# A nanobody interface on a Colletotrichum phosphoesterase domain

Target, a calcineurin-like phosphoesterase domain-containing protein from Colletotrichum: MSTSTIRFLVLSDTHRTGFPDPATLPKADVILHCGDLTMRGGISEYKPTVERLSACNAELKLVIPGNHDLTLDHHWWMRHCQEEDADPDDHNKARAMFDFKTSGIRLLDEGNYTFTLRDGRSFTLYASPYTPYFCD

Starting nanobody: QVQLQESGGGLVQPGGSLRLSCAASGSTSGIDNMGWYRQPPGKQREWVATIITETLAAYADSVKGRFAISRDNAKNTVYLQMNDLKPEDTAVYYCNAEEGDKKSWGQGTQVTVSS

This is the structural model for those sequences.
């Protein structure tokens, strides 16, 4: 597209289907992954997203965690650790895998966002992570 | 079972460097990631760094930029290069390995940063 539109590539549930080879994806200004990234929130289950999404050729790479990605949810995970024999540091590990400076990925918490692309085009979105089938 | 053996701990002055090693043996084919935790004196164990692939690693904020984790898959060994060490880095350092939800631990190696 050569107009004022913004092209989105929306992905979801790649734990089940696998993250596509970045070279095969259509060109887009924004890639939005709406979760689920994992089946159980396991640290190594985030690997395909971090590696492959980082390699994609898009100006913005956004992740909204799904309802299975609960190691990324600070409040939920800390409460889970109080009630179960779980490691609170798994939250810190999961978040650190998405460090923006190394991955180029923006991991979104709940709220309103306005993003502006380099050429001045902008858009607003509301992220509601950890909900079932948000972008299925 | 996975067996983990740490080495490389010791006494070092502030600003100094140490390299820790962790050799994995036993049933290693199911290991998803390896990493390091530490337990400072009188405090709870805390996460330091994890390596998921040869090129994908994550670090706690307190060590980012100073510590580097790496692995040699041929030797089933993970390394933690610790630079610009500070007194607050004093701890017993434990290697860990994860297979699904199961965490395995080494015996620990003491690192003391003191003038």
């Amino acid at each position: 597209m050569s107009t004022s539109t913004i092209r989105f590539l929306v992905l979801s549930d790649t734990h089940r289907t696998g993250f596509p080879d970045p070279a095969t994806l259509p060109k887009a200004d924004v890639i939005l992954h709406c979760g689920d990234l994992t089946m159980r929130g396991g640290i190594s289950e985030y690997k395909p997203t971090v590696e492959r999404l980082s390699a994609c050729n898009a100006e913005l790479k956004l992740v909204i965690p799904g309802n299975h990605d609960l190691t990324l949810d600070h409040h939920w995970w800390m409460r889970h650790c109080q009630e179960e024999d779980a490691d609170p540091d798994d939250h810190n590990k999961a978040r650190a895998m998405f460090d923006f400076k190394t991955s180029g990925i923006r991991l979104l918490d709940e709220g309103n966002y306005t993003f502006t692309l380099r050429d001045g085009r902008s858009f607003t979105l509301y992220a509601s992570p950890y909900t079932p089938y948000f972008c299925d | 079972q996975v067996q983990l053996q740490e080495s490389g701990g010791g006494l070092v002055q502030p600003g100094g460097s140490l390299r820790l090693s962790c050799a994995a043996s036993g049933s290693t084919s199911g290991i998803d990631n390896m990493g390091w935790y530490r337990q400072p004196p009188g405090k709870q164990r805390e996460w330091v760094a994890t390596i998921i692939t040869e090129t994908l690693a994550a670090y706690a904020d307190s060590v980012k930029g100073r510590f580097a984790i790496s692995r040699d898959n041929a030797k089933n060994t993970v390394y933690l290069q610790m630079n610009d060490l500070k007194p607050e880095d004093t701890a017993v350092y434990y290697c860990n390995a994860e297979e699904g939800d199961k965490k395995s631990w080494g015996q620990g190696t003491q690192v003391t940063v003191s003038s």

## The site

The site was largely helical. The nanobody's CDR2 lay against target Lys47, Ala96 and Met97, with CDR1 beside Ser44. Framework residues Tyr37 and Trp47, together with CDR3, faced target Lys93 and the acidic Asp87, Asp89 and Asp90.

Numbering is sequential along each chain and follows no antibody scheme, and every substitution was in the binder. All structures and binding effects here are model predictions, not experimental findings.

## CDR2 and the target helices

The first variant combined Asp32→Thr, Ile52→Ala and Tyr59→Val. Asp32 had rested on target Ser44 and Ile52 on Lys47 and Met97, while Tyr59 only grazed Ala96. With these changes, predicted affinity fell sharply. The binder could not be placed reliably, so no new contacts could be read. Lost nonpolar bulk at position 52 was one plausible cause, but it could not be separated from the others.

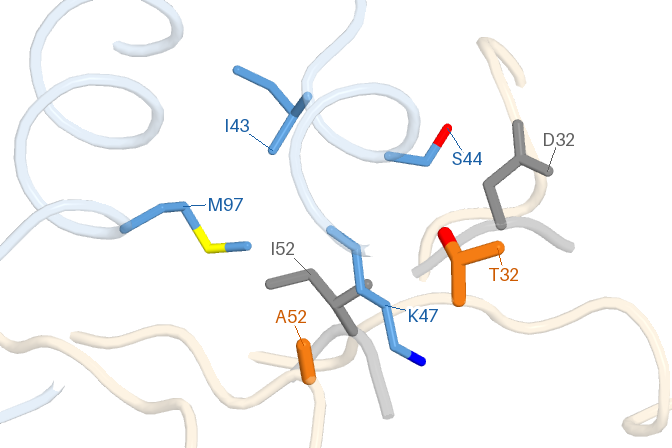
Ile52→Ala and Asp32→Thr near target Ile43, Ser44, Lys47 and Met97, with old side chains gray, new ones orange and target residues blue. Only one of the repeated predictions is pictured each time, with dashes for its possible hydrogen bonds; the text follows the consensus of the predictions, so the two can differ.

Ala58→Ile enlarged a residue that sat against target Ala96 and Met97. Of the two, the starting design and this variant, the better predicted binder was the variant, which became the running best. Ile58 kept those contacts and reached Lys93, while binder Ile52 gained packing on target Ile43 and a backbone hydrogen bond to Lys47. The larger side chain probably filled space that alanine had left open on a nonpolar patch.

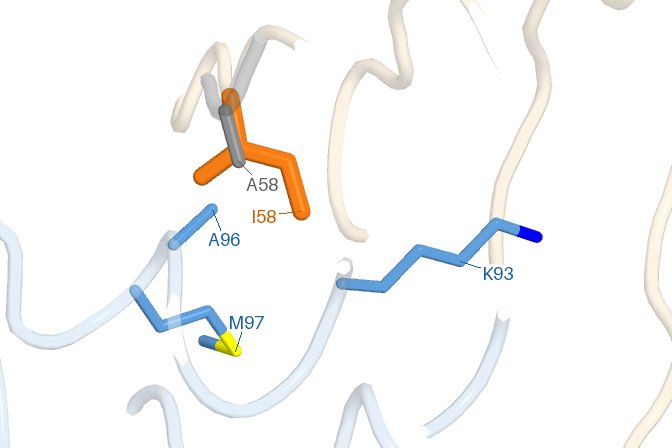
Ala58→Ile beside target Lys93, Ala96 and Met97.

Thr53→Ser removed a methyl group from a residue that packed against target Lys47 and hydrogen-bonded to it. In the model, it appeared neutral and was not kept. Ser53 made only a glancing contact, and Ile52 lost its backbone bond to Lys47, suggesting that neither hydrogen bond contributed much.

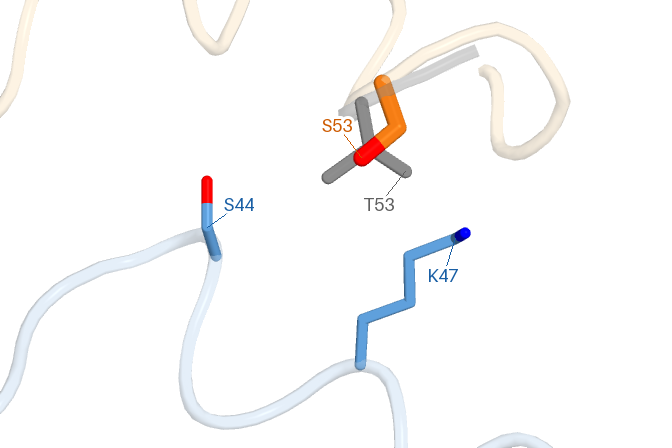
Thr53→Ser near target Ser44 and Lys47.

Leu56→His replaced another residue lying on target Lys47. With histidine installed, the nanobody was predicted to be an equivalent binder, so leucine stayed. His56 touched both Lys47 and Met97, but Ile52 and Thr53 lost their hydrogen bonds to Lys47, and Ile52 left Ile43. Gains and losses may have cancelled.

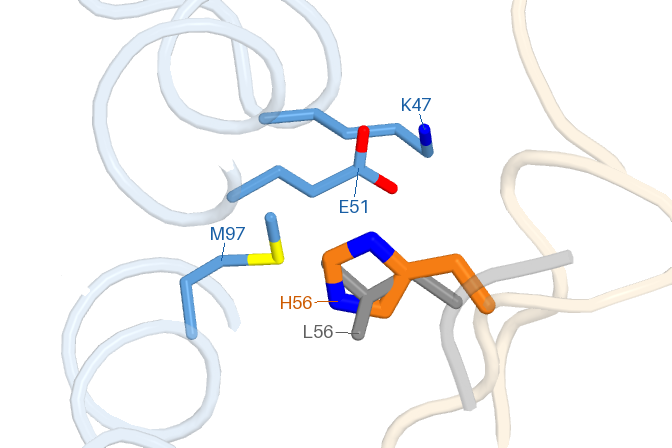
Leu56→His among target Lys47, Glu51 and Met97.

## Around target Lys47 and Lys93

Thr50→Ser, Leu56→Lys and Lys103→His came together. Thr50 had brushed target Lys93, Leu56 had covered Lys47, and Lys103 had packed on Asp87 and formed a salt bridge with Asp90. The combination was likely a large setback for binding. Ser50 still brushed Lys93, Lys56 shifted to target Val50, Met97 and Thr102, and His103 held no lasting contact. Giving up a positive charge beside the aspartates while adding one near Lys47 could explain the loss, though none of the substitutions was tested alone.

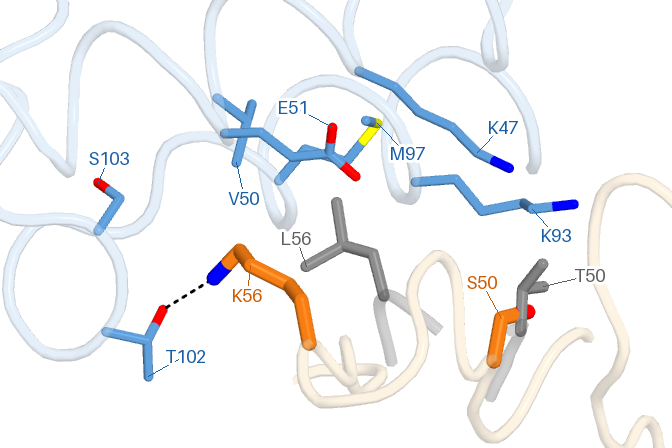
Leu56→Lys and Thr50→Ser, with target residues including Lys47, Val50, Lys93, Met97 and Thr102.

The next variant carried Ile52→Leu, Thr53→Asp and Thr55→Val. In the running best, Ile52 touched target Ile43, Ser44, Lys47 and Met97, and both threonines hydrogen-bonded to Lys47. Under these substitutions, predicted affinity decreased. Leu52 retained only Lys47 and Met97, and Val55, lacking a hydroxyl, lost contact. Asp53 formed a salt bridge with Lys47 but sat close to target Glu51, whose like charge may have offset the benefit.

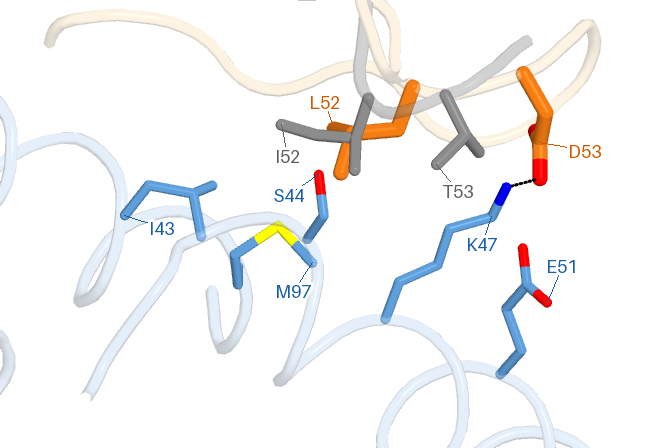
Ile52→Leu and Thr53→Asp near target Ile43, Ser44, Lys47, Glu51 and Met97.

Thr50→Ile made a residue at the fringe of target Lys93 larger and nonpolar. Between the running best and this variant, the model favored the running best by a wide margin. Ile50 did pack on Lys93, but binder Tyr37, Trp47 and Ile52 lost packing on target Asp87, Ala96 and Ile43, respectively. The added bulk probably displaced its neighbors, costing more than the new contact was worth.

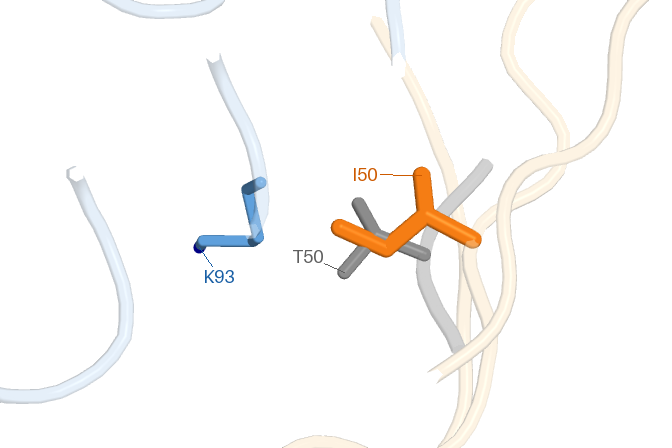
Thr50→Ile beside target Lys93.

Ile52→Leu returned alongside Ile58→Leu and Tyr59→Ile. Ile52 had spanned target Ile43, Ser44, Lys47 and Met97, Ile58 had covered Lys93, Ala96 and Met97, and Tyr59 had skimmed Ala96. In the prediction, the set appeared to compromise binding. Leu58 kept the same partners, but Leu52 lost Ser44 and its backbone bond, Ile59 lost contact, and binder Thr53 and Thr55 released their hydrogen bonds to Lys47. Altered side-chain shape may have loosened CDR2, though no single substitution could be blamed.

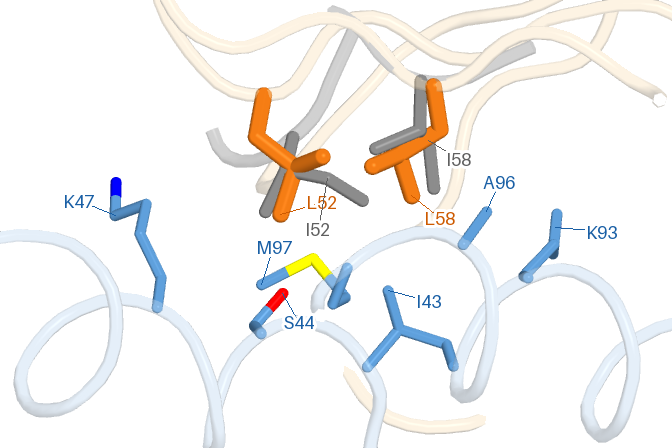
Ile52→Leu and Ile58→Leu against target Ile43, Ser44, Lys47, Lys93, Ala96 and Met97.

## CDR1, CDR3 and their CDR2 neighbors

Asn33→Tyr put an aromatic ring where asparagine had only light contact with target Ile43 and Ser44. With tyrosine in place, the design was expected to bind about equally well and was not adopted. Tyr33 packed on both residues, while Ile52 lost Ile43 and its backbone bond to Lys47. The ring seemed to redistribute contact more than add to it.

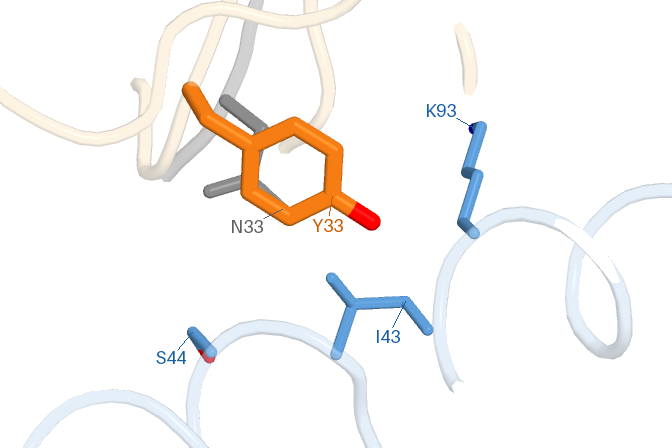
Asn33→Tyr with target Ile43, Ser44 and Lys93.

Thr55→Phe, Tyr59→Leu and Glu98→Val were tested together. Thr55 had hydrogen-bonded to target Lys47, Tyr59 had grazed Ala96, and Glu98 had formed a salt bridge with Lys93 despite lying near Asp90. The model judged this a major setback. Phe55 and Val98 made no stable contact, and Leu59 remained marginal. Framework Tyr37 and Trp47 also lost their hydrogen bonds to target Asp87 and Asp89. Removing Glu98 may have unsettled this polar network, but its share of the loss was not isolated.

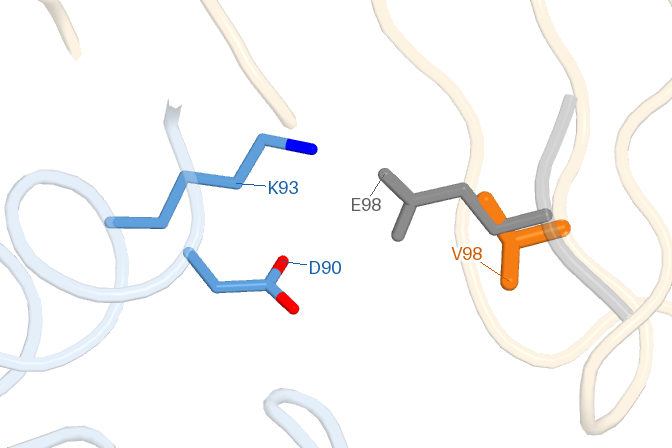
Glu98→Val near target Asp90 and Lys93.

Another variant joined Ile52→Val, Thr53→Ser and Asp101→Arg. Ile52 and Thr53 had both packed on and hydrogen-bonded to target Lys47, with Ile52 also touching Ile43, Ser44 and Met97. Asp101 had no regular partner. With these substitutions, predicted affinity increased, and the variant became the running best.

Val52 retained packing on Ser44, Lys47 and Met97, Ser53 lay on Lys47, and Arg101 just reached target Arg40 and His80. Binder Leu56 gained Met97, and Lys103 gained a salt bridge with Asp87. Since Thr53→Ser alone had been neutral, the benefit probably involved Val52, Arg101 or the combination. Smaller side chains may have let CDR2 settle, and the charge reversal may have suited the target's acidic patch, although Arg101's own contacts explained little.

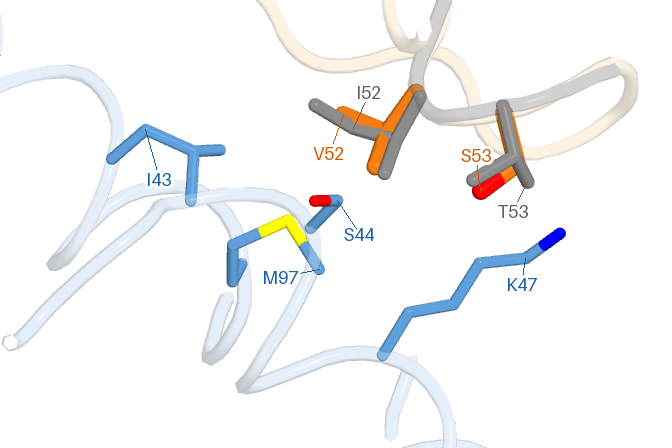
Ile52→Val and Thr53→Ser near target Ile43, Ser44, Lys47 and Met97.

Asn33→Tyr was then combined with Val52→Leu and Ala57→Lys. Asn33 had skimmed target Ile43 and Ser44, Val52 had sat on Ser44, Lys47 and Met97, and Ala57 had no steady contact. Between this variant and the running best, the model preferred neither, and nothing was carried forward. Tyr33 packed on Ile43 and Ser44, Leu52 traded valine's packing for Ile43 and a backbone bond to Lys47, and Lys57 found no partner. Binder Lys103 lost its salt bridge to Asp90, while Glu98 moved clear of that like charge, so the exchanges plausibly balanced.

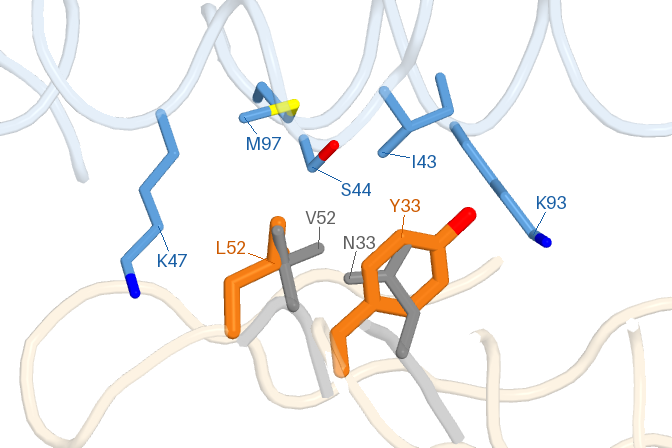
Val52→Leu and Asn33→Tyr with target Ile43, Ser44, Lys47, Lys93 and Met97.

Lys102→Arg changed a CDR3 residue that had no persistent contact with the target. By computation, it appeared neutral and was left out. Arg102 likewise made none, and the charge was conserved, leaving little reason for a difference.

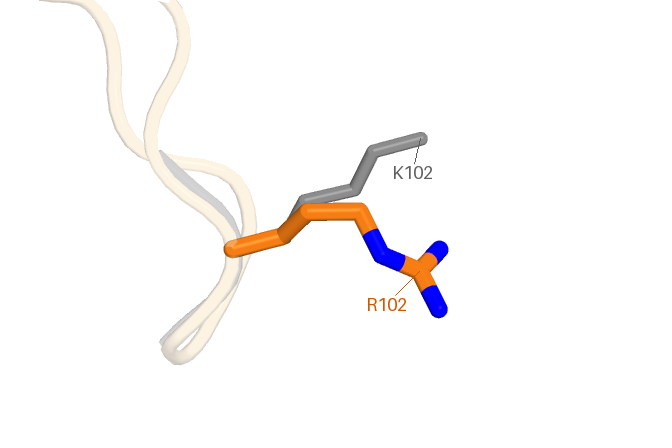
Lys102→Arg, with no target residue close enough to be drawn.

Glu99→Gln removed a charge from another CDR3 residue that stayed clear of the target. With glutamine installed, the design was modelled as an equivalent binder, so glutamate remained. Gln99 also stayed clear. Binder Val52 picked up target Ile43 and Ser53 a backbone bond to Lys47, apparently without benefit.

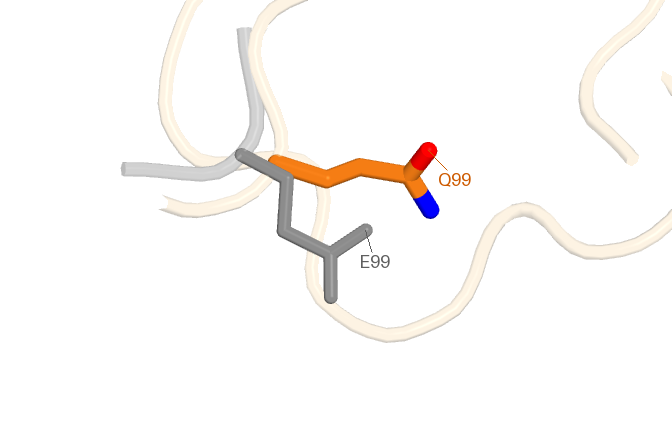
Glu99→Gln, with no target residue near enough to show.

Asn33→Tyr and Val52→Leu were also tried with Lys102→Arg. As before, Asn33 had brushed target Ile43 and Ser44, Val52 had packed on Ser44, Lys47 and Met97, and Lys102 had been unengaged. The set was likely a wash for binding and was not kept. Tyr33 and Leu52 both reached Ile43, and Leu52 kept Met97 and made a backbone bond to Lys47, while Arg102 found no partner. Binder Leu56 lost Met97 and gained Glu51, again suggesting a rearrangement without net gain.

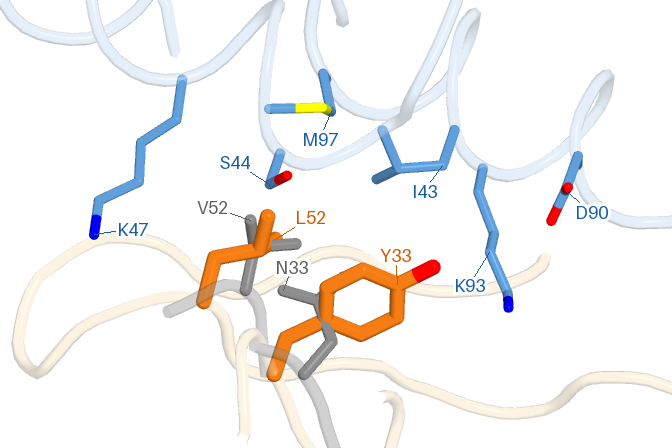
Val52→Leu and Asn33→Tyr, with target residues including Ile43, Ser44, Lys47 and Met97.

## What the target wants from a binder

The best design overall carried Ile52→Val, Thr53→Ser, Ala58→Ile and Asp101→Arg. It was predicted to bind far better than the starting nanobody, with moderate confidence in the modelled interface.

Final nanobody: QVQLQESGGGLVQPGGSLRLSCAASGSTSGIDNMGWYRQPPGKQREWVATIVSETLAIYADSVKGRFAISRDNAKNTVYLQMNDLKPEDTAVYYCNAEEGRKKSWGQGTQVTVSS

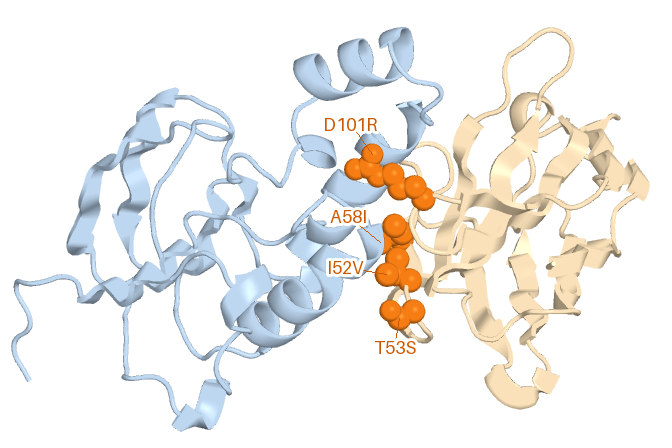
The final complex, with the target pale blue, the binder pale orange and side chains that differ from the start as orange spheres.

The predictions favored fitted nonpolar packing from CDR2. The clearest single gain was isoleucine at binder position 58, over target Lys93, Ala96 and Met97. Val52 and Leu56 covered Lys47 and Met97, with histidine tolerated at 56 and either serine or threonine at 53.

On the charged side, they favored retaining binder Glu98 opposite target Lys93, and Lys103 opposite Asp87 and Asp90, although the evidence came only from combined substitutions. Framework Tyr37, Trp47 and Lys64 were never varied, but supplied hydrogen bonds to Asp87, Lys93 and Asp89 and a salt bridge to target Asp99.

The predictions argued most directly against the added bulk of isoleucine at binder position 50. Every variant replacing Thr55 or Tyr59 also fared worse, always alongside other changes. Tyrosine at 33 and conservative changes at 99 and 102 offered no predicted gain, and new contacts were a poor guide whenever neighboring residues lost theirs.